The binder covered a largely helical surface of a Micromonospora protein containing a methylated-DNA-[protein]-cysteine S-methyltransferase DNA binding domain. This surface combined nonpolar side chains with charged residues and neighbouring loops. All structures and outcomes described here were computed, and none was measured in the laboratory.

Target sequence: MTNGMRAQWALQARAALIVAAMRRSILTYGELGAAIGISGVGLRNQLRHVLVDVSNECIAHKEPSLAALVVNASTGQPGAGWQDGKVPWHGEVQRVFRYWAGPRGAKKGTADDDSSG

Starting binder, an 80-residue minibinder: MSSIAEEIVEEAKEFMIKMDKKARKRLRKMSLDELEVYREETIEMLNSPPLKKESELVRNGFKSELELVEEIIKEKKEKQ

In silico complex, binder last:
Amino acid sequence: MTNGMRAQWALQARAALIVAAMRRSILTYGELGAAIGISGVGLRNQLRHVLVDVSNECIAHKEPSLAALVVNASTGQPGAGWQDGKVPWHGEVQRVFRYWAGPRGAKKGTADDDSSG
Amino acid sequence: MSSIAEEIVEEAKEFMIKMDKKARKRLRKMSLDELEVYREETIEMLNSPPLKKESELVRNGFKSELELVEEIIKEKKEKQ
């Protein structure tokens, strides 16, 4: 039951994160939860598991990790699990933006959006 | 539809509105030249084989972005 829902949520999260990548947008955990219909206590913990599944799918597809686009609303920074990787977060975000933005995406990969608005 | 299902639908709509606002903010910072390039690249992505293999959610998101880009281009041209 729970594992089946996680697989469904991972597919939905992938779709939401691809669109975000194309738009050069970063999502908070709350925003990702809203996108896939998860809310309530434990949201962040559930999404960490979902994002592991998303990252593993990205590896299988030989894509940069879409999970790099998800940050804590309070810090604007990725969760602790991301920092265990060897690739700097900002670099991975730019690779994700370039991958989904099309042939000229390198110039579109500049993130100058203020997280506060 | 149950009240829980109604809440999930409303949260998804609010997410789409929020993403739309973020996209508009970013697009309005771009020059017309940059927007025209972005428009062409978005069309190229929509017609590409890799994107055709993605879900309808992904493809509809790209179509929505294209519509928004065209709207912002029109808006900027009208202010010239």

Residues belong to the binder unless marked as the target's. Initially, helix 1 lay against target Leu27 and Glu31, helix 2 reached target Trp100 and Arg104, and helix 3 covered target Ala15, Ile18 and Met22. Each candidate was built from, and compared with, the best design so far, called the incumbent.

## Candidate 1

Lys18→Asn ranked lower than the starting design. Lys18, in helix 1, had formed a salt bridge with target Glu31, and the mutant could not be placed reliably on the target. Asparagine, shorter and uncharged, probably could not replace that pairing.

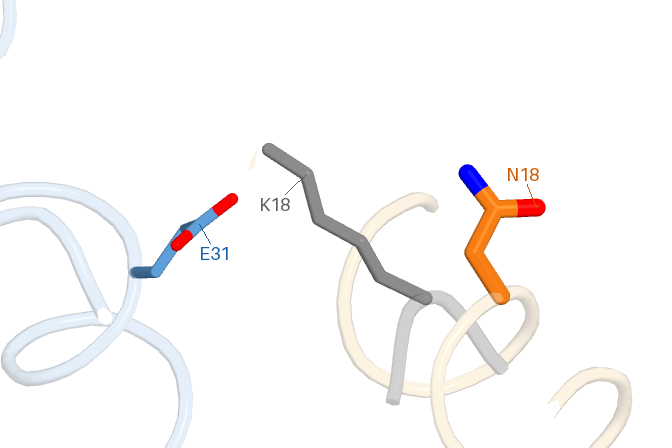
Lys18→Asn near target Glu31, with the old side chain gray, the new one orange and target residues blue. The close-ups each come from a single predicted structure, whose polar contacts are dashed; the text follows the consensus of the predictions, so the two can differ.

## Candidate 2

Ala5→Glu, Glu41→Asp, Gly61→Ala and Leu68→Ile together ranked level with the incumbent and were not kept. In helix 2, Asp41 retained the packing against target Arg104, added a hydrogen bond to its backbone and reached target Gly102 and Pro103. Glu5 made no lasting contact, while Ala61 and Ile68 only grazed the target. The added contacts brought no net gain.

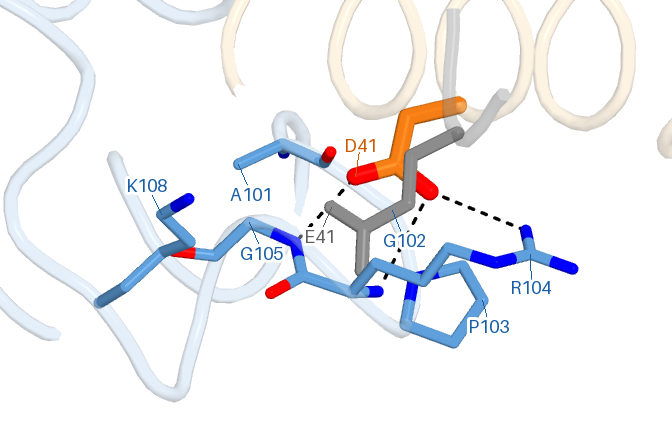
Glu41→Asp beside target Gly102, Pro103 and Arg104.

## Candidate 3

Met45→Leu scored below the incumbent. Met45, in helix 2, had rested against target Trp100, and with leucine the binding mode became uncertain. Both residues are hydrophobic, so methionine's longer, more flexible chain may have fitted the indole ring better.

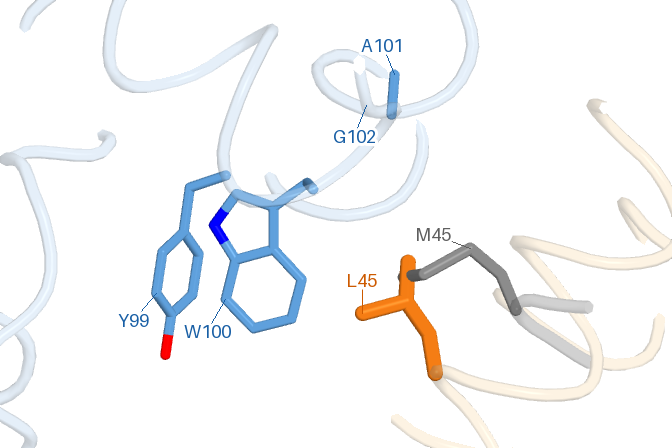
Met45→Leu beside target Tyr99 and Trp100.

## Candidate 4

The combination of Phe15→Asp, Lys18→Arg, Arg26→Lys and Glu54→Asp ranked lower and gave no dependable complex. Phe15 had packed against target Leu27, Glu31, Ala34 and Ala35, a mostly nonpolar patch unlikely to welcome aspartate. The other mutations kept their charges but altered side chains facing target Glu31, Arg24 and Arg14, respectively. Their separate effects were not resolved.

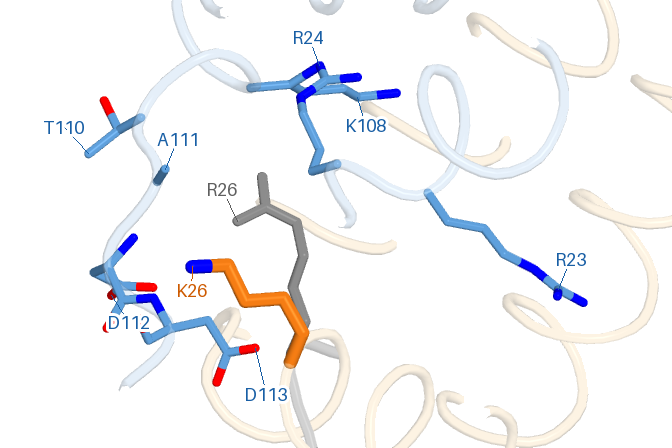
Arg26→Lys near target Arg23 and Arg24, with the variant laid onto the earlier pose.

## Candidate 5

With Glu44→Arg, the design scored below the incumbent and lacked a well-defined position on the target. Glu44, in helix 2, had made no persistent target contact, so the contacts did not explain the result. Repulsion from the arginine-rich target was one possibility.

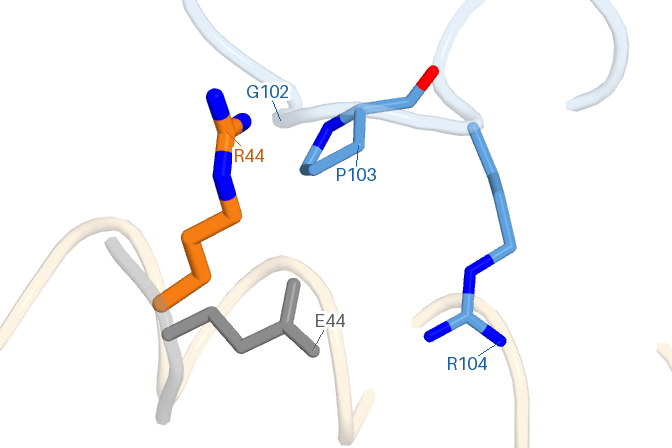
Glu44→Arg near target Gly102, Pro103 and Arg104, with the variant laid onto the earlier pose.

## Candidate 6

Glu41→Phe ranked far higher and became the incumbent. Whereas glutamate had lain against target Arg104, phenylalanine packed against target Trp100, Ala101 and Gly102. The binder shifted: Phe62 also reached target Trp100, Leu57 met target Gln12, and Arg26 hydrogen-bonded to the backbone of target Arg23, while Met19 loosened from target Leu27. The ring probably helped enclose the tryptophan in a nonpolar cluster, which neither acidic residue at this position could do.

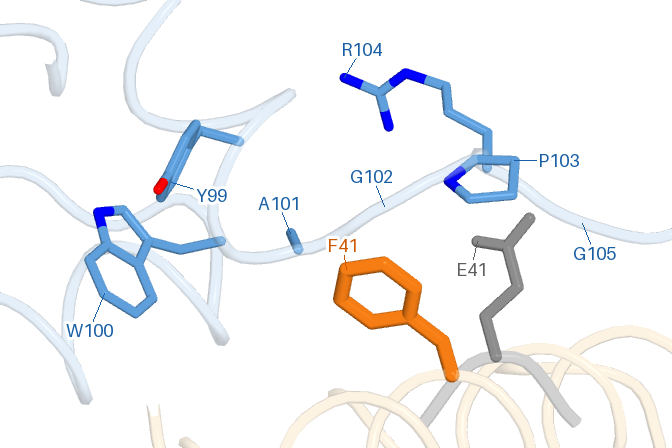
Glu41→Phe beside target Trp100, Ala101, Gly102 and Arg104.

## Candidate 7

Lys18→Glu, Glu34→Lys, Tyr38→Ala and Phe62→Glu jointly scored far below the incumbent, and no credible arrangement emerged. The mutations put an acid opposite target Glu31, reversed a charge beside target Gly105 and removed Tyr38's hydrogen bond to the backbone of target Met22. They also replaced the ring that had covered target Ile18, Met22 and Trp100 with a carboxylate. Any of these could have contributed.

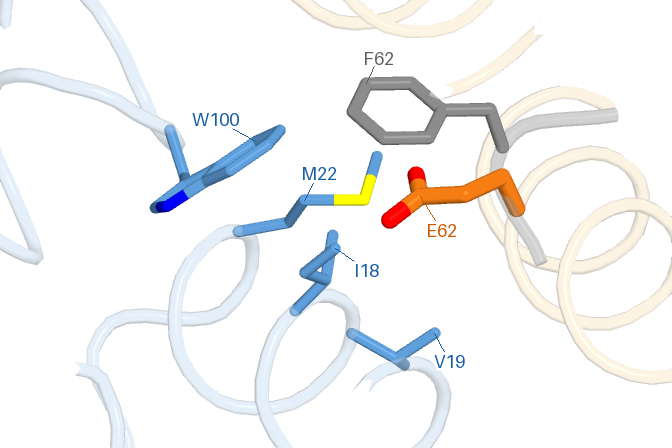
Phe62→Glu near target Ile18, Met22 and Trp100, with the variant laid onto the earlier pose.

## Candidate 8

A candidate carrying Glu11→Asp, Arg26→Lys, Val58→Lys and Glu65→Tyr ranked far lower. Its placement was too uncertain to read contacts from. In helix 3, Val58 had packed against target Ala15 and Ile18, where a lysine charge would plausibly be costly. Glu65 had paired with target Arg23, and Arg26 had bonded to that residue's backbone, whereas Glu11 had no regular partner. No single cause was isolated.

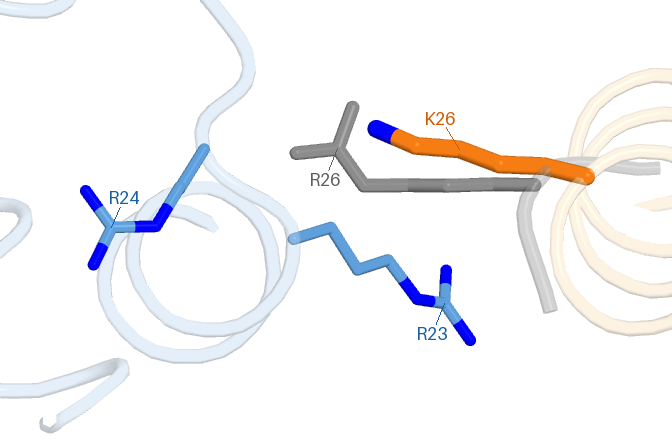
Arg26→Lys near target Arg23 and Arg24, with the variant laid onto the earlier pose.

## Candidate 9

Ala12→Phe, Met19→Gln, Ala23→Val and Leu57→Arg scored below the incumbent as a set. Phe12 gained packing against target Ala16 and Ala35, Val23 stayed against target Arg23, and position 19 remained marginal. Arg57 only brushed target Gln12, against which leucine had packed. The binder moved, gaining helix 1 contacts but separating Phe62 from target Trp100, a loss that may have outweighed those gains.

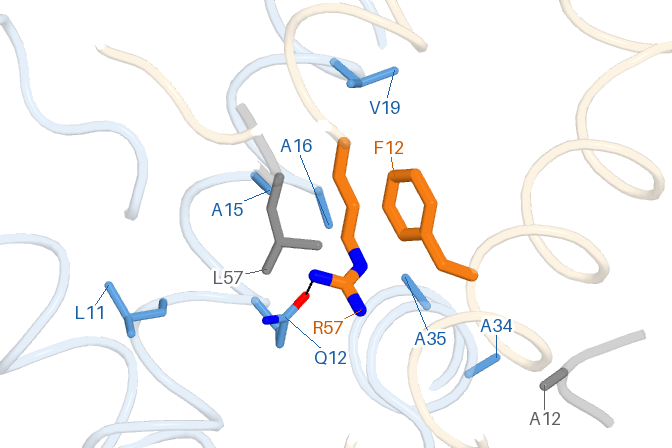
Leu57→Arg and Ala12→Phe near target Gln12, Ala15, Ala16 and Ala35.

## Candidate 10

Glu54→Leu ranked far below the incumbent. Glu54, in the loop before helix 3, had formed a salt bridge with target Arg14 while lying near target Glu63. Leucine removed both the attraction and the like-charge pairing, and the complex was no longer predicted with confidence. The salt bridge apparently mattered much more than the repulsion.

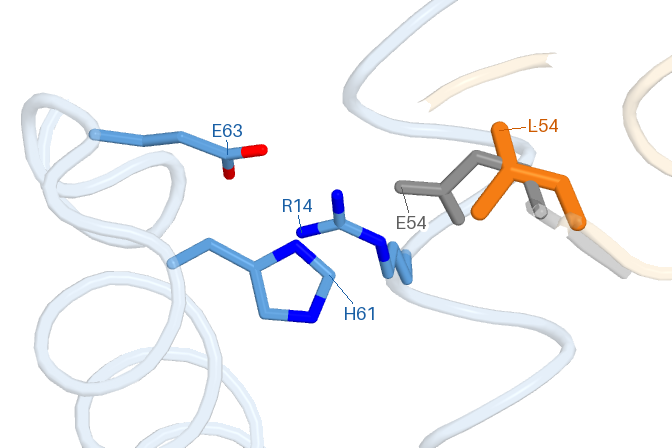
Glu54→Leu near target Arg14, His61 and Glu63, with the variant laid onto the earlier pose.

## Candidate 11

Glu65→Leu scored far above the incumbent and replaced it. Leucine gave up the salt bridge with target Arg23 but still packed against that residue and target Met22. As the binder shifted, Phe15 left target Glu31 and Ala34 for target Ala16, Val19 and Leu27, and Arg26 no longer had its charge close to target Arg24. Methionine and the aliphatic stem of arginine offer a nonpolar surface, which leucine probably suited better than glutamate.

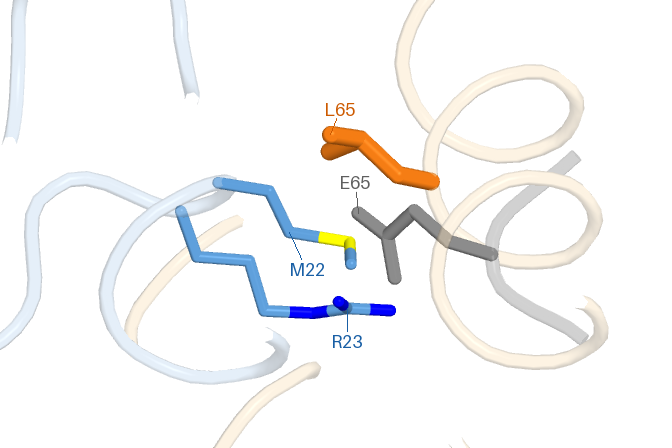
Glu65→Leu beside target Met22 and Arg23.

## Candidate 12

Glu34→Asp left the ranking essentially unchanged and was not adopted. Glu34, in helix 2, had packed against target Gly105 and Ala106, whereas the shorter aspartate only skimmed the glycine. Val37 lost contact with target Ala106 and Lys107, and Lys22 lost its hydrogen bond to the backbone of target Ile26. These contacts appeared dispensable.

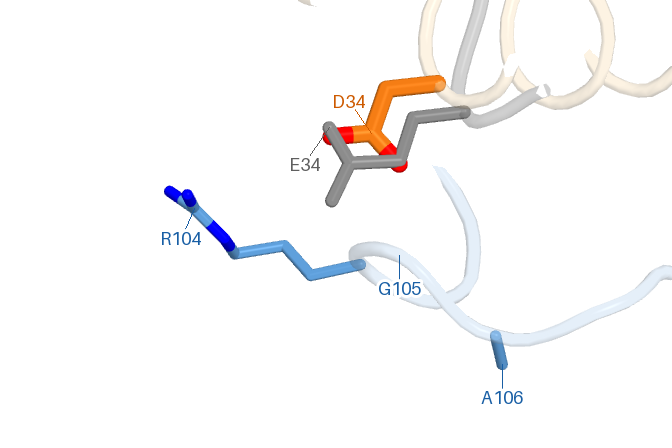
Glu34→Asp beside target Arg104, Gly105 and Ala106.

## Candidate 13

Together, Ala5→Ser, Asp33→Glu, Tyr38→Gln and Pro50→Arg ranked higher, and all four were carried forward. In helix 2, Tyr38 had bonded to the backbone of target Met22 and packed against target Ala101. Gln38, whose amide can both donate and accept, instead hydrogen-bonded to target Arg24 and the backbone of target Ala101. In the following loop, Arg50 packed against target Tyr99 and bonded to its backbone, where proline had made no stable contact. Ser5 and Glu33 did not engage the target. Gln38 and Arg50 were thus the likeliest contributors, although neither was tested alone.

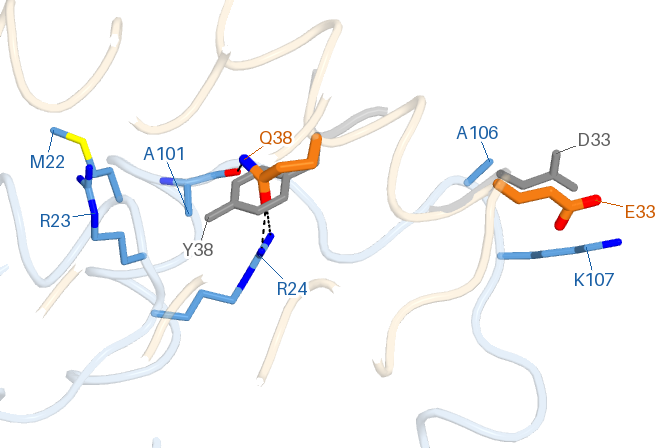
Tyr38→Gln and Asp33→Glu near target Met22, Arg24, Ala101 and Ala106.

## Candidate 14

Phe15→His, Lys22→Leu, Val58→Arg and Phe62→Ser produced a design that scored far below the incumbent, with no convincing binding mode. Phe15 had covered target Ala16, Val19, Leu27 and Ala35, Val58 had met target Ala15 and Ile18, and Phe62 had met target Met22 and Trp100. Making all three more polar probably disrupted the hydrophobic centre of the interface. Leu22 also could not keep lysine's salt bridge with target Glu31.

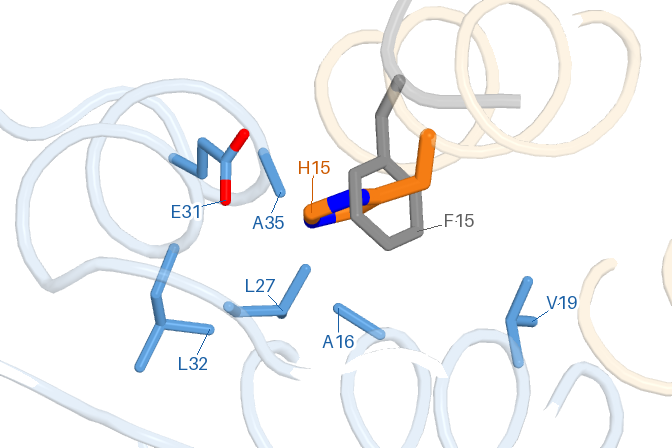
Phe15→His near target Ala16, Val19, Leu27 and Ala35, with the variant laid onto the earlier pose.

## Candidate 15

Glu33→Tyr scored on a par with the incumbent, which was retained. Tyrosine added packing against target Gly105, where glutamate had had no consistent partner. Contact between helix 2 and this stretch of target loop again seemed to count for little.

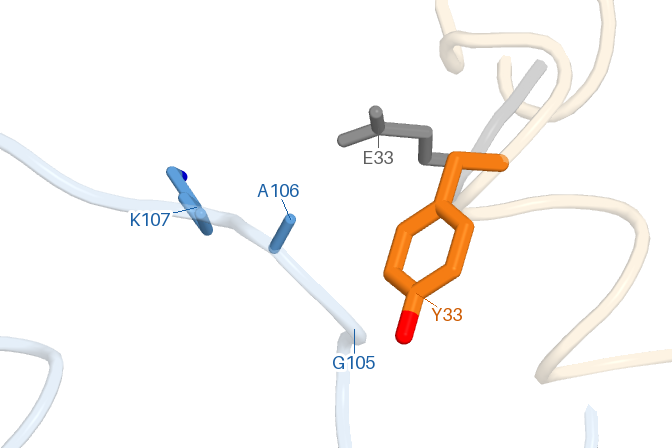
Glu33→Tyr beside target Gly105, Ala106 and Lys107.

## Candidate 16

Lys22→Trp ranked about the same and was set aside. The helix 1 salt bridge from Lys22 to target Glu31 gave way to a glancing contact with target Ser25. Lys18 also paired with that glutamate in the incumbent, which may have made Lys22 redundant.

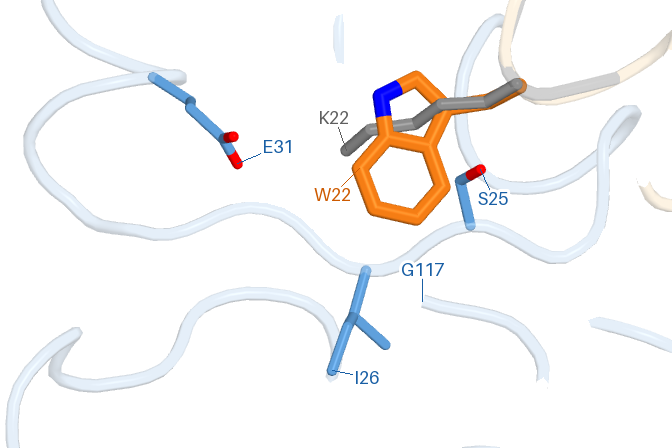
Lys22→Trp near target Ser25, Ile26 and Glu31.

## Candidate 17

Ile8→Lys neither raised nor lowered the ranking appreciably, and Ile8 was kept. Early in helix 1, packing against target Gln12 was exchanged for a hydrogen bond to the backbone of target Ile36. This edge of the interface seemed to accept either chemistry.

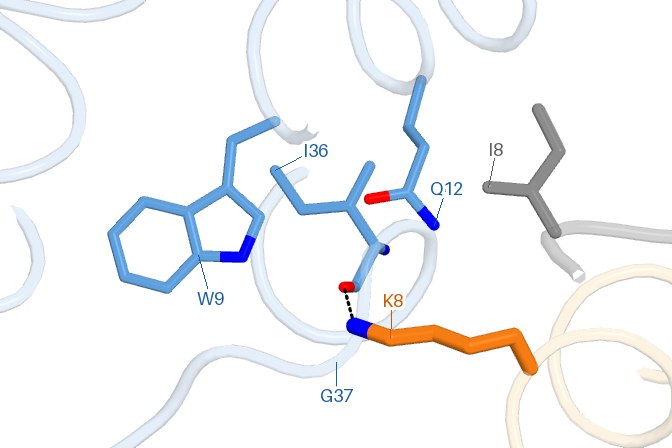
Ile8→Lys near target Gln12 and Ile36, with the old binder laid onto the new pose.

## Candidate 18

Leu57→Met scored about level with the incumbent and did not displace it. In helix 3, methionine kept leucine's contact with target Ala15 and extended to target Ala16 and Val19. Both hydrophobic side chains appeared adequate, and the wider contact gave no clear advantage.

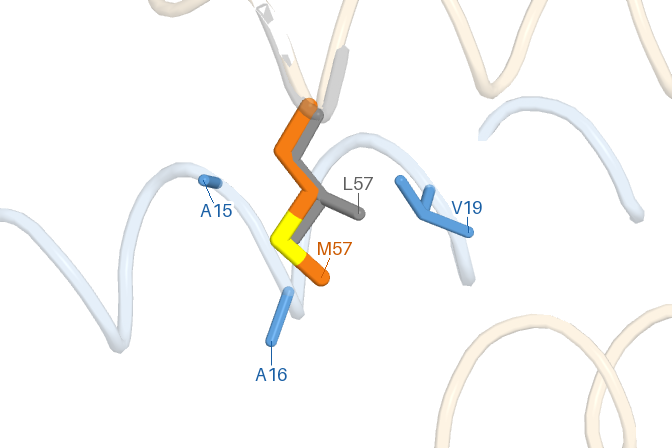
Leu57→Met beside target Ala15, Ala16 and Val19.

## Final design and target preferences

Candidate 13 was the best design overall, ranking far above the start with a confidently predicted interface. It carried Ala5→Ser, Asp33→Glu, Tyr38→Gln, Glu41→Phe, Pro50→Arg and Glu65→Leu.

Final sequence: MSSISEEIVEEAKEFMIKMDKKARKRLRKMSLEELEVQREFTIEMLNSPRLKKESELVRNGFKSLLELVEEIIKEKKEKQ

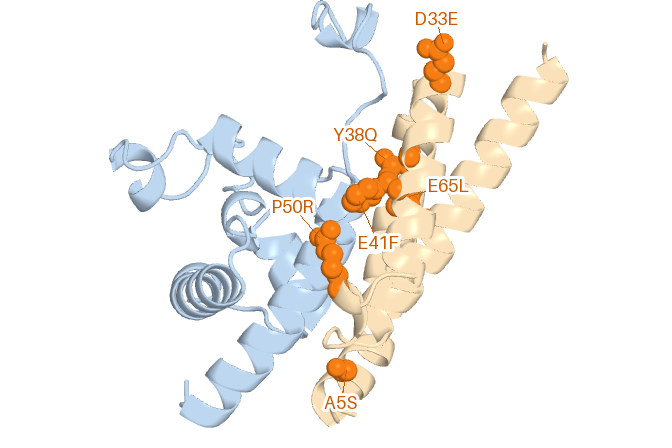
The final complex, with the target pale blue, the binder pale orange and side chains that differ from the start as orange spheres.

The predictions favored a hydrophobic centre: an aromatic ring at position 41 and methionine at 45 against target Trp100, and leucine at 65 against target Met22 and Arg23. Phe15, Val58 and Phe62 completed this surface. Designs with polar replacements at those three positions ranked lower, though always with other mutations present.

Around the centre, the predictions favored lysine at 18 for target Glu31 and glutamate at 54 for target Arg14. Gln38 and Arg50 supplied hydrogen bonds to target Arg24 and the backbone of target Tyr99 and Ala101, with support only as part of a group. Positions 8, 22, 33, 34 and 57 each tolerated a substitution without benefit. The changes to avoid, on this computed evidence, were removing the charge at 18 or 54, exchanging Met45 for leucine, placing arginine at 44, and introducing polar side chains into the hydrophobic centre.